# Designing a minibinder for an Aha1-like domain

The target is the Activator of Hsp90 ATPase homologue 1/2-like C-terminal domain-containing protein from Paremcibacter congregatus.

Target sequence: MTEIANDIDPILKSVVIDKSPDAVFRFFVDHMSEWWPLEESCDATDNKPLARIVFPREIGQEIRGEYADGTGFVIGRLRHFEEPRRILFTWHWGWEPTEATEVEVSFTAEGSATRLDLVHRGWEKLGARGPKERRDHEGGWDLIIGELFRAWCAAKK

Starting binder sequence: MSERLERSLERIEESFPEDREELREAIREVREAAERGEVSERFERAVVVFLFHGKPDPGEFVRFLVFLLEREARE

Co-folded model of the target and the binder:
Amino acid sequence: MTEIANDIDPILKSVVIDKSPDAVFRFFVDHMSEWWPLEESCDATDNKPLARIVFPREIGQEIRGEYADGTGFVIGRLRHFEEPRRILFTWHWGWEPTEATEVEVSFTAEGSATRLDLVHRGWEKLGARGPKERRDHEGGWDLIIGELFRAWCAAKK
Amino acid sequence: MSERLERSLERIEESFPEDREELREAIREVREAAERGEVSERFERAVVVFLFHGKPDPGEFVRFLVFLLEREARE
């Protein structure tokens, strides 16, 4: 079915970070505004970069992007929060339909290090836009998780 | 030009294959600036992140690329 059906394979990314699962989980959730490319998350119409991301710790609450002027938008909604092993949240960064795709991030101990696994699924729910959005997000996760988050974590004491 | 930037520009072109000359010109200008070593890693990341946000409007891409080129020139 996946080869010729409307199903679209999820994005799968995996990185190893030389920090404990407790630390990597906290870095991801509590420090997202420090490693996320906020300045590059710009509204081209107004040249208005994102000032911060607010990531919640309570299931059902919104992940929000906020601008310096206090306005903001919904990035997604937290569906599962199992510290320090797993989070699940919807991802719709200004898209319609909202809550169509989901991101699952798992933090597995590998000795003294952590394997972070990211799964982004639900592309078929975006209809004709699904394949394009998947391609664009795959490159984005390579940059954001594969490079920026990993480097940020490595710089921590 | 980095491979990341080249792939991003190709994806923009593929997303709007029948678009106006303005988009093609903006992409050409970016390629030329990159070949001259006049684009930063910050510029490249901004293009990737803009694709990440999934803007469907070619006019927004033109305005965005022009904005980035102007920002680069000021720096």

Every structure and binding outcome described here is a computational prediction, not a measurement.

## Helix 3 and its neighbours

The first variant changes the binder with F52H, H53M, G54Q and F64V. Phe52 sits among the target's Trp36, Trp91, His137, Gly140, Trp141 and Ile144, while His53 lies against Ser41 and hydrogen-bonds to Trp93 and the Trp95 backbone. Gly54 grazes the target's Glu133, and Phe64 rests on Ala44.

The model finds this variant far less likely to bind and cannot place it reliably. A polar histidine may be a poor substitute for phenylalanine in such a hydrophobic pocket, though any of the four mutations could contribute.

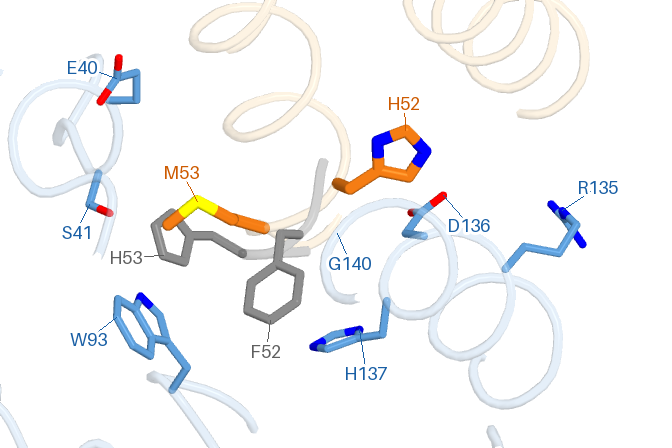
F52H and H53M overlaid on the earlier design's pose near the target's Trp93 and His137, with old side chains in gray, new ones in orange and target residues in blue. Dashes in these pictures mark polar contacts in a single prediction; some don't hold up in repeat predictions, and the text doesn't count them.

Next come R11S and S15R on helix 1, with K55S in the loop after helix 3. Arg11 hydrogen-bonds to the backbone of the target's Arg135; Ser15 touches the target's Lys132, which Lys55 only brushes.

These mutations are predicted to improve binding, and all three carry forward. Arg15 forms salt bridges with the target's Glu133 and Asp136, Ser11 hydrogen-bonds to Asp136, and Ser55 to Arg129. The binder's Glu14 also pairs with the target's Arg135, and Glu60 replaces Phe64 against the target's Ala44. The likely benefit is better charge matching, with positive groups moved away from basic target residues and toward acidic ones.

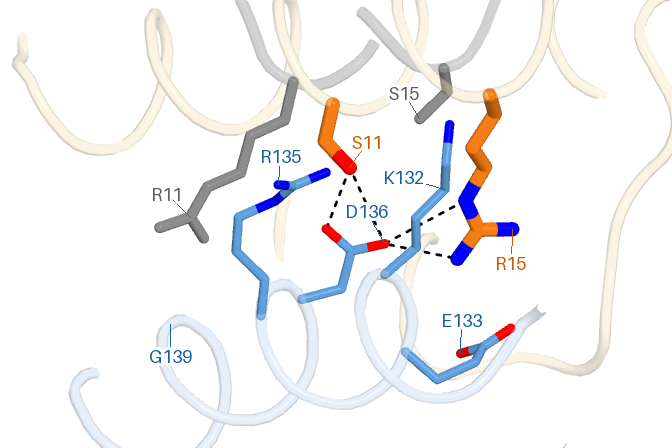
R11S and S15R beside the target's Lys132, Glu133, Arg135 and Asp136.

A46K, F52N and H53W all alter helix 3. Ala46 lies against the target's Glu40 and Phe52 fills the aromatic pocket. His53 touches the target's Ser41 and Trp93, and now hydrogen-bonds to the Cys42 backbone.

Predicted binding is severely impaired, and no convincing complex emerges. Asparagine probably leaves the pocket underfilled, while lysine and tryptophan may crowd their sites.

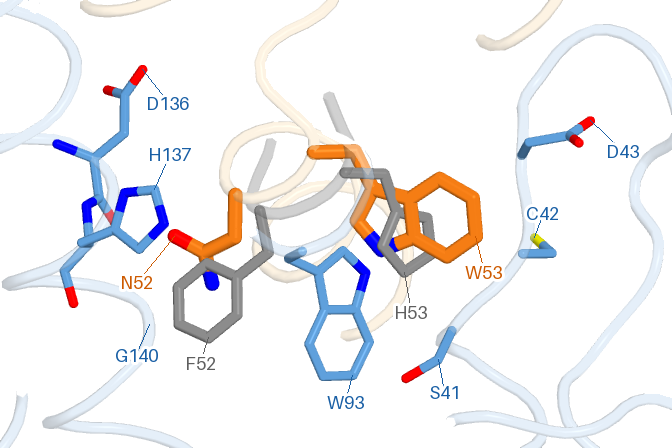
F52N and H53W near the target's Ser41, Cys42, Trp93 and His137.

F52L and H53F change the same pocket residue and its hydrogen-bonding neighbour. They come with F67E, on helix 4, where Phe67 leans on the target's Asn47.

By the model, this variant is less likely to bind. Leu52 reaches only the target's His137 and Gly140, losing the three tryptophans and Ile144. Phe53 contacts the target's Trp36, Ser41 and Trp93 but cannot bond to Cys42, and Glu67 merely skims Ala44. Being hydrophobic seems insufficient at position 52, where shape may matter too.

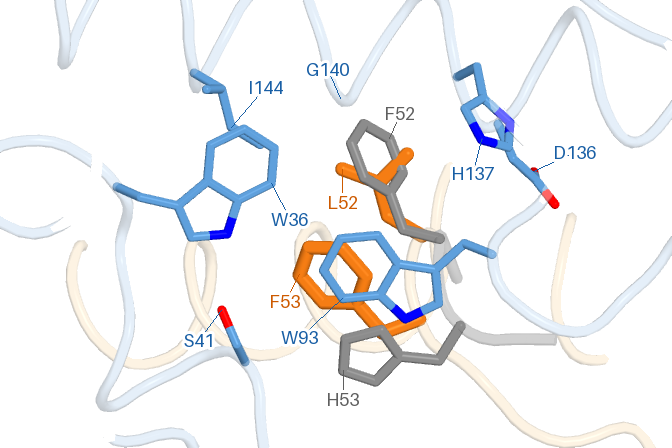
F52L and H53F among the target's Trp36, Trp93, His137 and Gly140.

The next variant combines R4Y, S11K, F50V and P56S. Arg4 touches the target's Leu143 and forms a salt bridge with Glu147. Ser11 bonds to the target's Asp136, Phe50 covers Ala44, and Pro56 has no consistent partner.

The chance of binding falls sharply in the model, which finds no dependable pose. Losing the Arg4 salt bridge is one plausible cause; returning a positive charge to position 11, near the target's Arg135, is another.

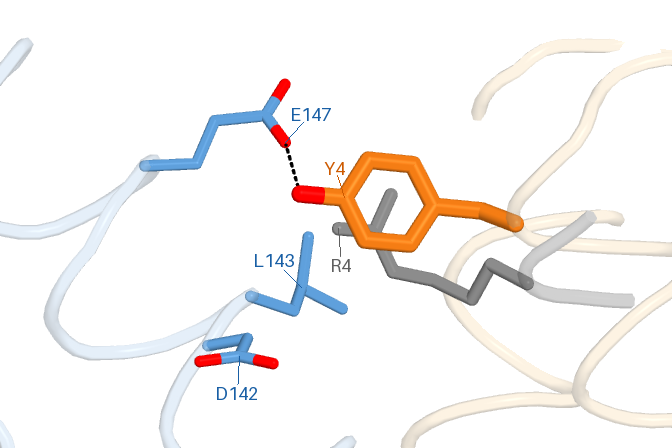
R4Y near the target's Asp142, Leu143 and Glu147.

R42N replaces an arginine that pairs with the target's Glu39 and touches Glu40. Alongside it, F52W and H53Y enlarge the pocket ring and the histidine bonded to the target's Cys42.

The combination is predicted to impair binding. Trp52 keeps all six of the pocket contacts, but Asn42 loses the salt bridge, and Tyr53 touches the target's Cys42 and Trp93 without a hydrogen bond. The binder's Glu60 also leaves the target's Ala44. The missing polar interactions could explain the result, so tryptophan itself is not ruled out.

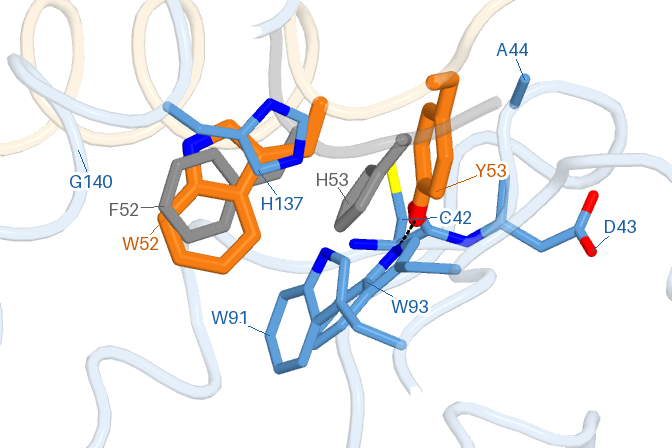
F52W and H53Y beside the target's Cys42, Trp91, Trp93 and His137.

In E14Q, V49R and F52S, the outgoing Glu14 pairs with the target's Arg135 and makes a backbone hydrogen bond to Lys132. Val49 rests on the target's Glu40 and Ser41, and Phe52 occupies the pocket.

Binding becomes much less likely, by the model, and the binder's position is uncertain. Serine would leave most of the pocket empty, and arginine may force a charge against its hydrophobic rim.

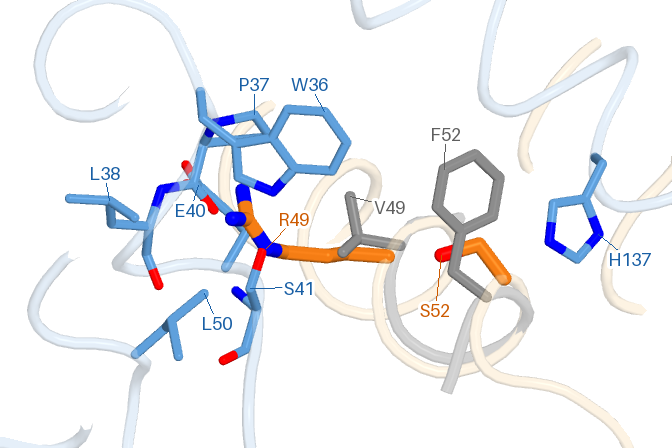
F52S and V49R superimposed on the earlier design's pose, near the target's Trp36, Pro37, Glu40 and His137.

## Around the target's Glu40 and Ala44

R42K, F50L and S55H replace residues that contact the target's Glu39 and Glu40, Ala44, and Arg129, respectively.

The model predicts a large loss of binding and offers no trustworthy arrangement. The first two mutations look conservative and histidine can still hydrogen-bond, so the contacts do not readily explain a drop this size.

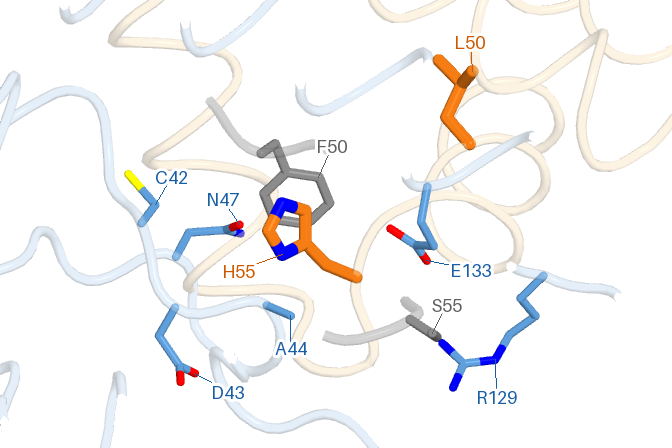
S55H and F50L overlaid on the earlier design's pose, with the target's Ala44, Asn47, Arg129 and Glu133.

Another variant carries R45K, A46V and F64L. Arg45 lies across the target's Glu40 and Leu143, Ala46 touches Glu40, and Phe64 just reaches Cys42 and Asn47.

It is less likely to bind, according to the model. Lys45 and Val46 keep the same partners, and Leu64 brushes the target's Ala44, leaving no obvious cause.

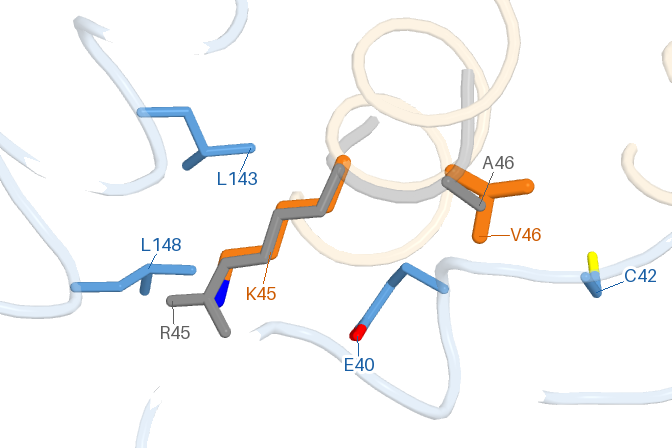
R45K and A46V near the target's Glu40 and Leu143.

V49M, F50R, H53Q and F67W arrive together. Val49 touches the target's Glu40 and Ser41, Phe50 sits on Ala44, His53 contacts Ser41, Cys42 and Trp93, and Phe67 meets Asn47.

Predicted binding improves, making this the best design so far. Met49 reaches the target's Trp36, Pro37, Glu40, Leu143 and Ile144. Arg50 hydrogen-bonds to the target's Asn47 and Ala44 backbone, and Trp67 spans Cys42 and Asn47. Gln53 keeps the contact with the target's Trp93 and the bond to Cys42, while its backbone bonds to Trp95. Fuller hydrophobic packing and extra hydrogen bonds probably outweigh Glu60's lost contact with the target's Ala44, but no single mutation can be credited.

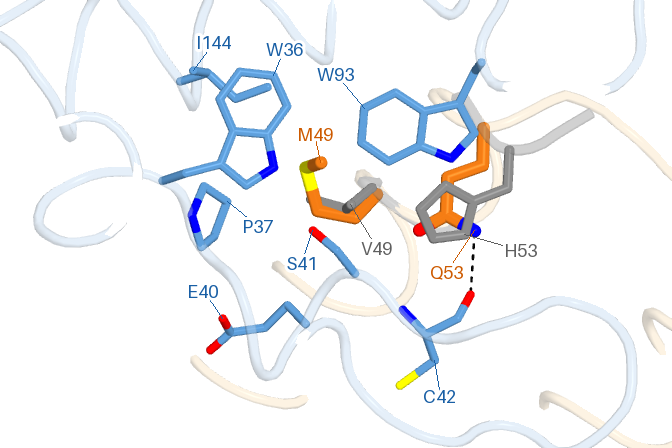
V49M and H53Q among the target's Trp36, Pro37, Cys42, Trp93 and Ile144.

M49Y, R50F, F52S and W67N then change Met49 at the pocket rim, Arg50 by the target's Ala44, Phe52 inside the pocket, and Trp67 over the target's Cys42 and Asn47.

This set is predicted to impair binding greatly, with no well-defined complex. Serine again removes the pocket ring, and a rigid tyrosine may not follow the surface as methionine does.

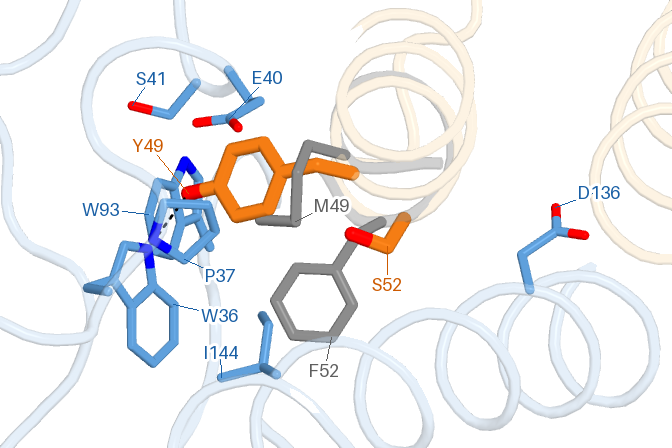
M49Y and F52S near the target's Trp36, Pro37, Trp93 and Ile144.

## The target's Leu143, Glu147 and Asp136

R4D and E41F act near the target's Glu147, which pairs with the binder's Arg4 and lies close to the similarly charged Glu41. Q53H restores the starting histidine in place of the glutamine bonded to the target's Cys42.

The model rates binding far less likely and cannot settle on a placement. Histidine was compatible with earlier complexes, so suspicion falls more on Asp4, which could turn attraction into repulsion.

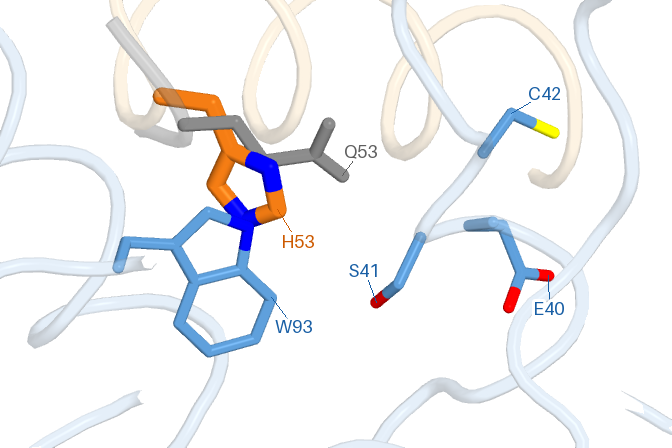
Q53H laid onto the earlier design's pose beside the target's Ser41, Cys42 and Trp93.

R4N and R42L replace the arginines paired with the target's Glu147 and Glu39. With them come L51V, where leucine touches the target's Asp136, and F64I, where phenylalanine grazes Asn47.

Predicted binding suffers badly. Asn4 and Ile64 make no lasting contact, and Leu42 only skims the target's Glu40. Val51 stays on the target's Asp136, and Gln53 gains packing against Cys42. The loss of two salt bridges is the most evident explanation.

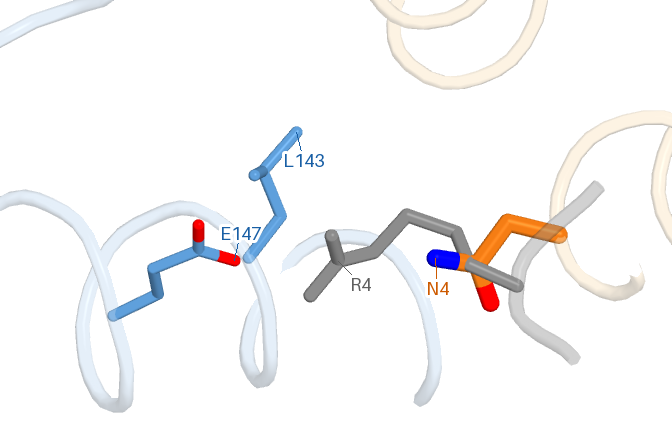
R4N near the target's Leu143 and Glu147.

The following variant has V48D, R50F and L51E. Val48 rests on the target's Leu143, Arg50 bonds to Ala44 and Asn47, and Leu51 lies against Asp136.

It is much less likely to bind, by the model, and lacks a reliable pose. Asp48 would press a charge against a hydrophobic side chain, while Glu51 would face another acid; both are probably costly.

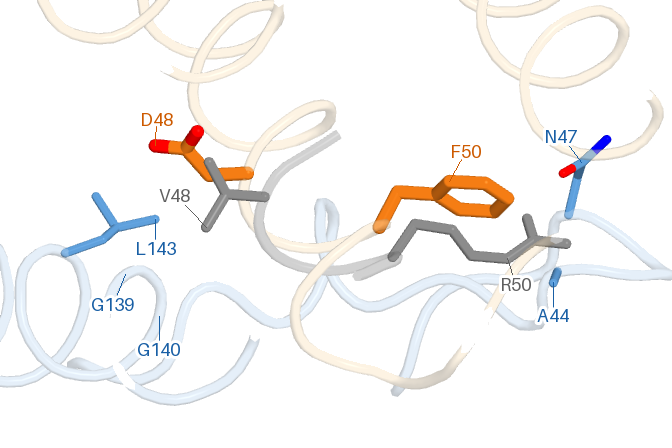
R50F and V48D near the target's Ala44, Asn47 and Leu143.

S11N, A46I and E60R touch three helices. Ser11 hydrogen-bonds to the target's Asp136, Ala46 meets Glu40, and Glu60 is at the fringe of Ala44.

The prediction is a major setback for binding. Asn11 lies against the target's Arg135 and loses the Asp136 bond, Ile46 still touches Glu40, and Arg60 brushes Ala44 and Thr45. The lost bond and a bulkier residue at 46 may contribute, though these modest changes hardly account for the scale.

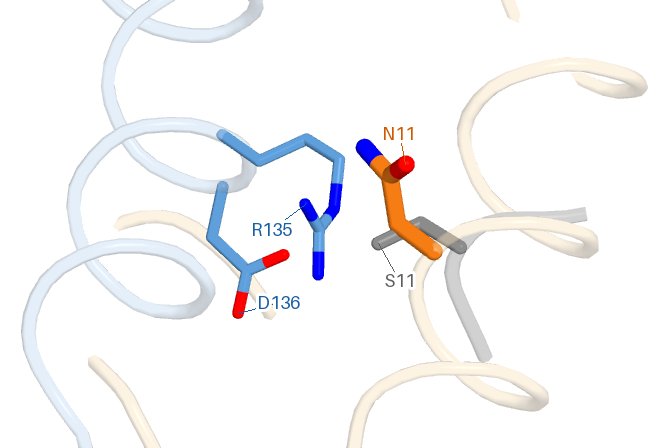
S11N beside the target's Arg135 and Asp136.

V48T adds a hydroxyl where valine contacts the target's Leu143. Its companions, F61M and E75Q, replace residues with no regular target contact.

This variant is more likely to bind, by the model, and becomes the best design so far. Thr48 stays on the target's Leu143, probably because it keeps valine's branched shape, while Met61 and Gln75 remain off the interface. Ser55 gains a hydrogen bond to the target's Glu133, and Arg45 loses a salt bridge with Glu147. These shifts do not clearly explain the gain.

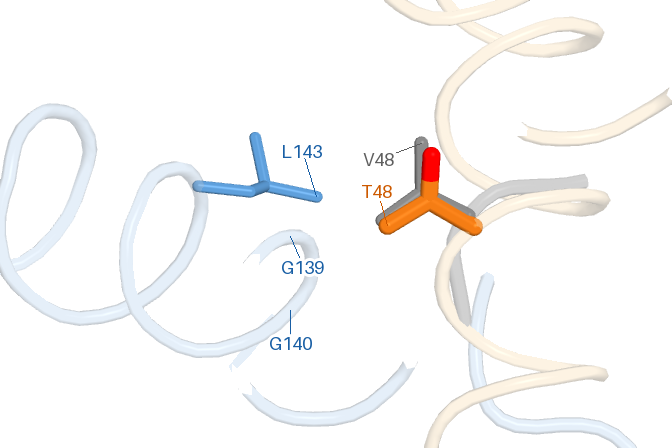
V48T next to the target's Gly139, Gly140 and Leu143.

S11K and L51N change two residues that contact the target's Asp136, and R45K changes the arginine lying over Glu40 and Leu143.

Together they are predicted to impair binding heavily. Lys11 moves onto the target's Arg135 and bonds to its backbone, Asn51 nearly loses Asp136, and Lys45 keeps its partners. Ser55's bond to the target's Glu133 disappears as well. Weaker contact with Asp136, plus neighbouring positive charges, is a plausible cause.

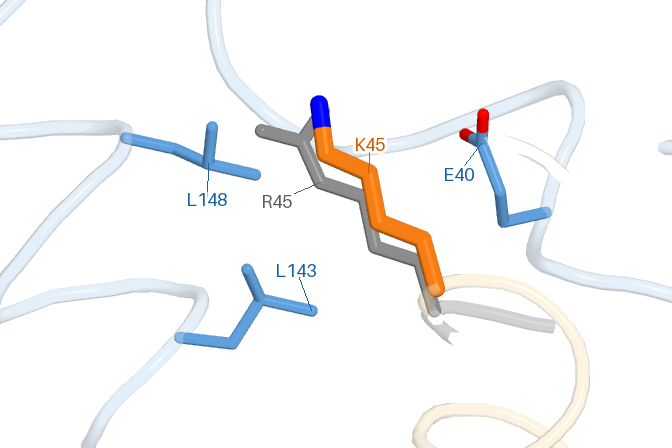
R45K near the target's Glu40, Leu143 and Leu148.

R15E reverses the charge that pairs with the target's Glu133 and Asp136, and comes with A46G, Q53E and P56Q. Ala46 touches the target's Glu40; Gln53 contacts Ser41, Cys42, Trp93 and Trp95; Pro56 has no steady partner.

The model considers this variant less likely to bind. Glu15 pairs with the target's Lys132 instead, and Glu53 bonds to Ser41 rather than Cys42. Gly46 and Gln56 barely reach the target's Glu40 and Arg129. Ser11 gains a bond to the target's Lys132, but Arg4, Glu14 and Ser55 each lose a contact. Trading two salt bridges for one likely hurts, and glycine may loosen helix 3.

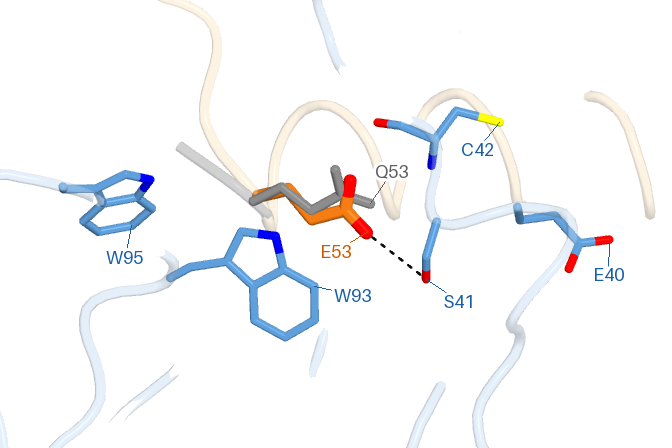
Q53E beside the target's Ser41, Cys42, Trp93 and Trp95.

## What this target wants from a binder

The best design overall carries R11S, S15R, V48T, V49M, F50R, H53Q, K55S, F61M, F67W and E75Q. The model places it confidently and finds it far more likely to bind than the starting design.

Final binder sequence: MSERLERSLESIEERFPEDREELREAIREVREAAERGEVSERFERAVTMRLFQGSPDPGEMVRFLVWLLEREARQ

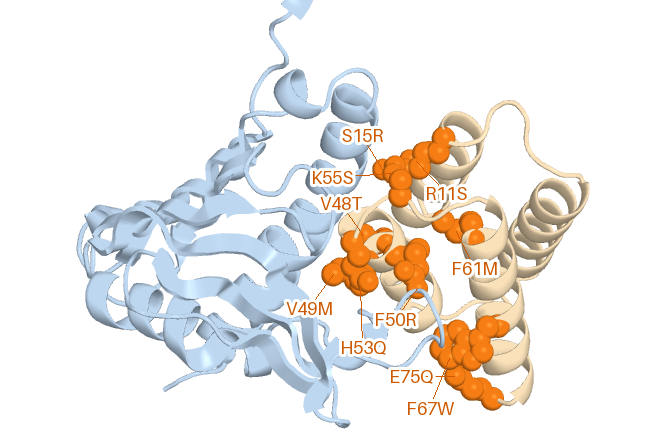
The final complex, with the target in pale blue, the binder in pale orange and the side chains that differ from the start as orange spheres.

Every variant combines several mutations, so preferences at single positions are inferences. At the centre, the predictions favor Phe52 in the target's tryptophan-lined pocket, with flexible, hydrophobic Met49 on its rim. Position 53 seems to suit a neutral hydrogen-bond donor, such as glutamine, that reaches the target's Cys42 backbone.

Around this core, they favor complementary charges: the binder's Arg4 with the target's Glu147, Arg42 with Glu39, Arg15 with Glu133 and Asp136, and Glu14 with Arg135. Small serines at 11 and 55 supply hydrogen bonds to the target's Asp136 and Glu133. Arg45 and Ala46 cover the target's Glu40, Thr48 meets Leu143, Leu51 rests on Asp136, and Arg50 and Trp67 cover the stretch from Cys42 to Asn47.

The predictions argue against smaller or polar residues at binder position 52, large aromatics at 53, acids at 48 or 51, lysine at 11, and replacing Ala46 or the arginines at 4, 15, 42 and 45.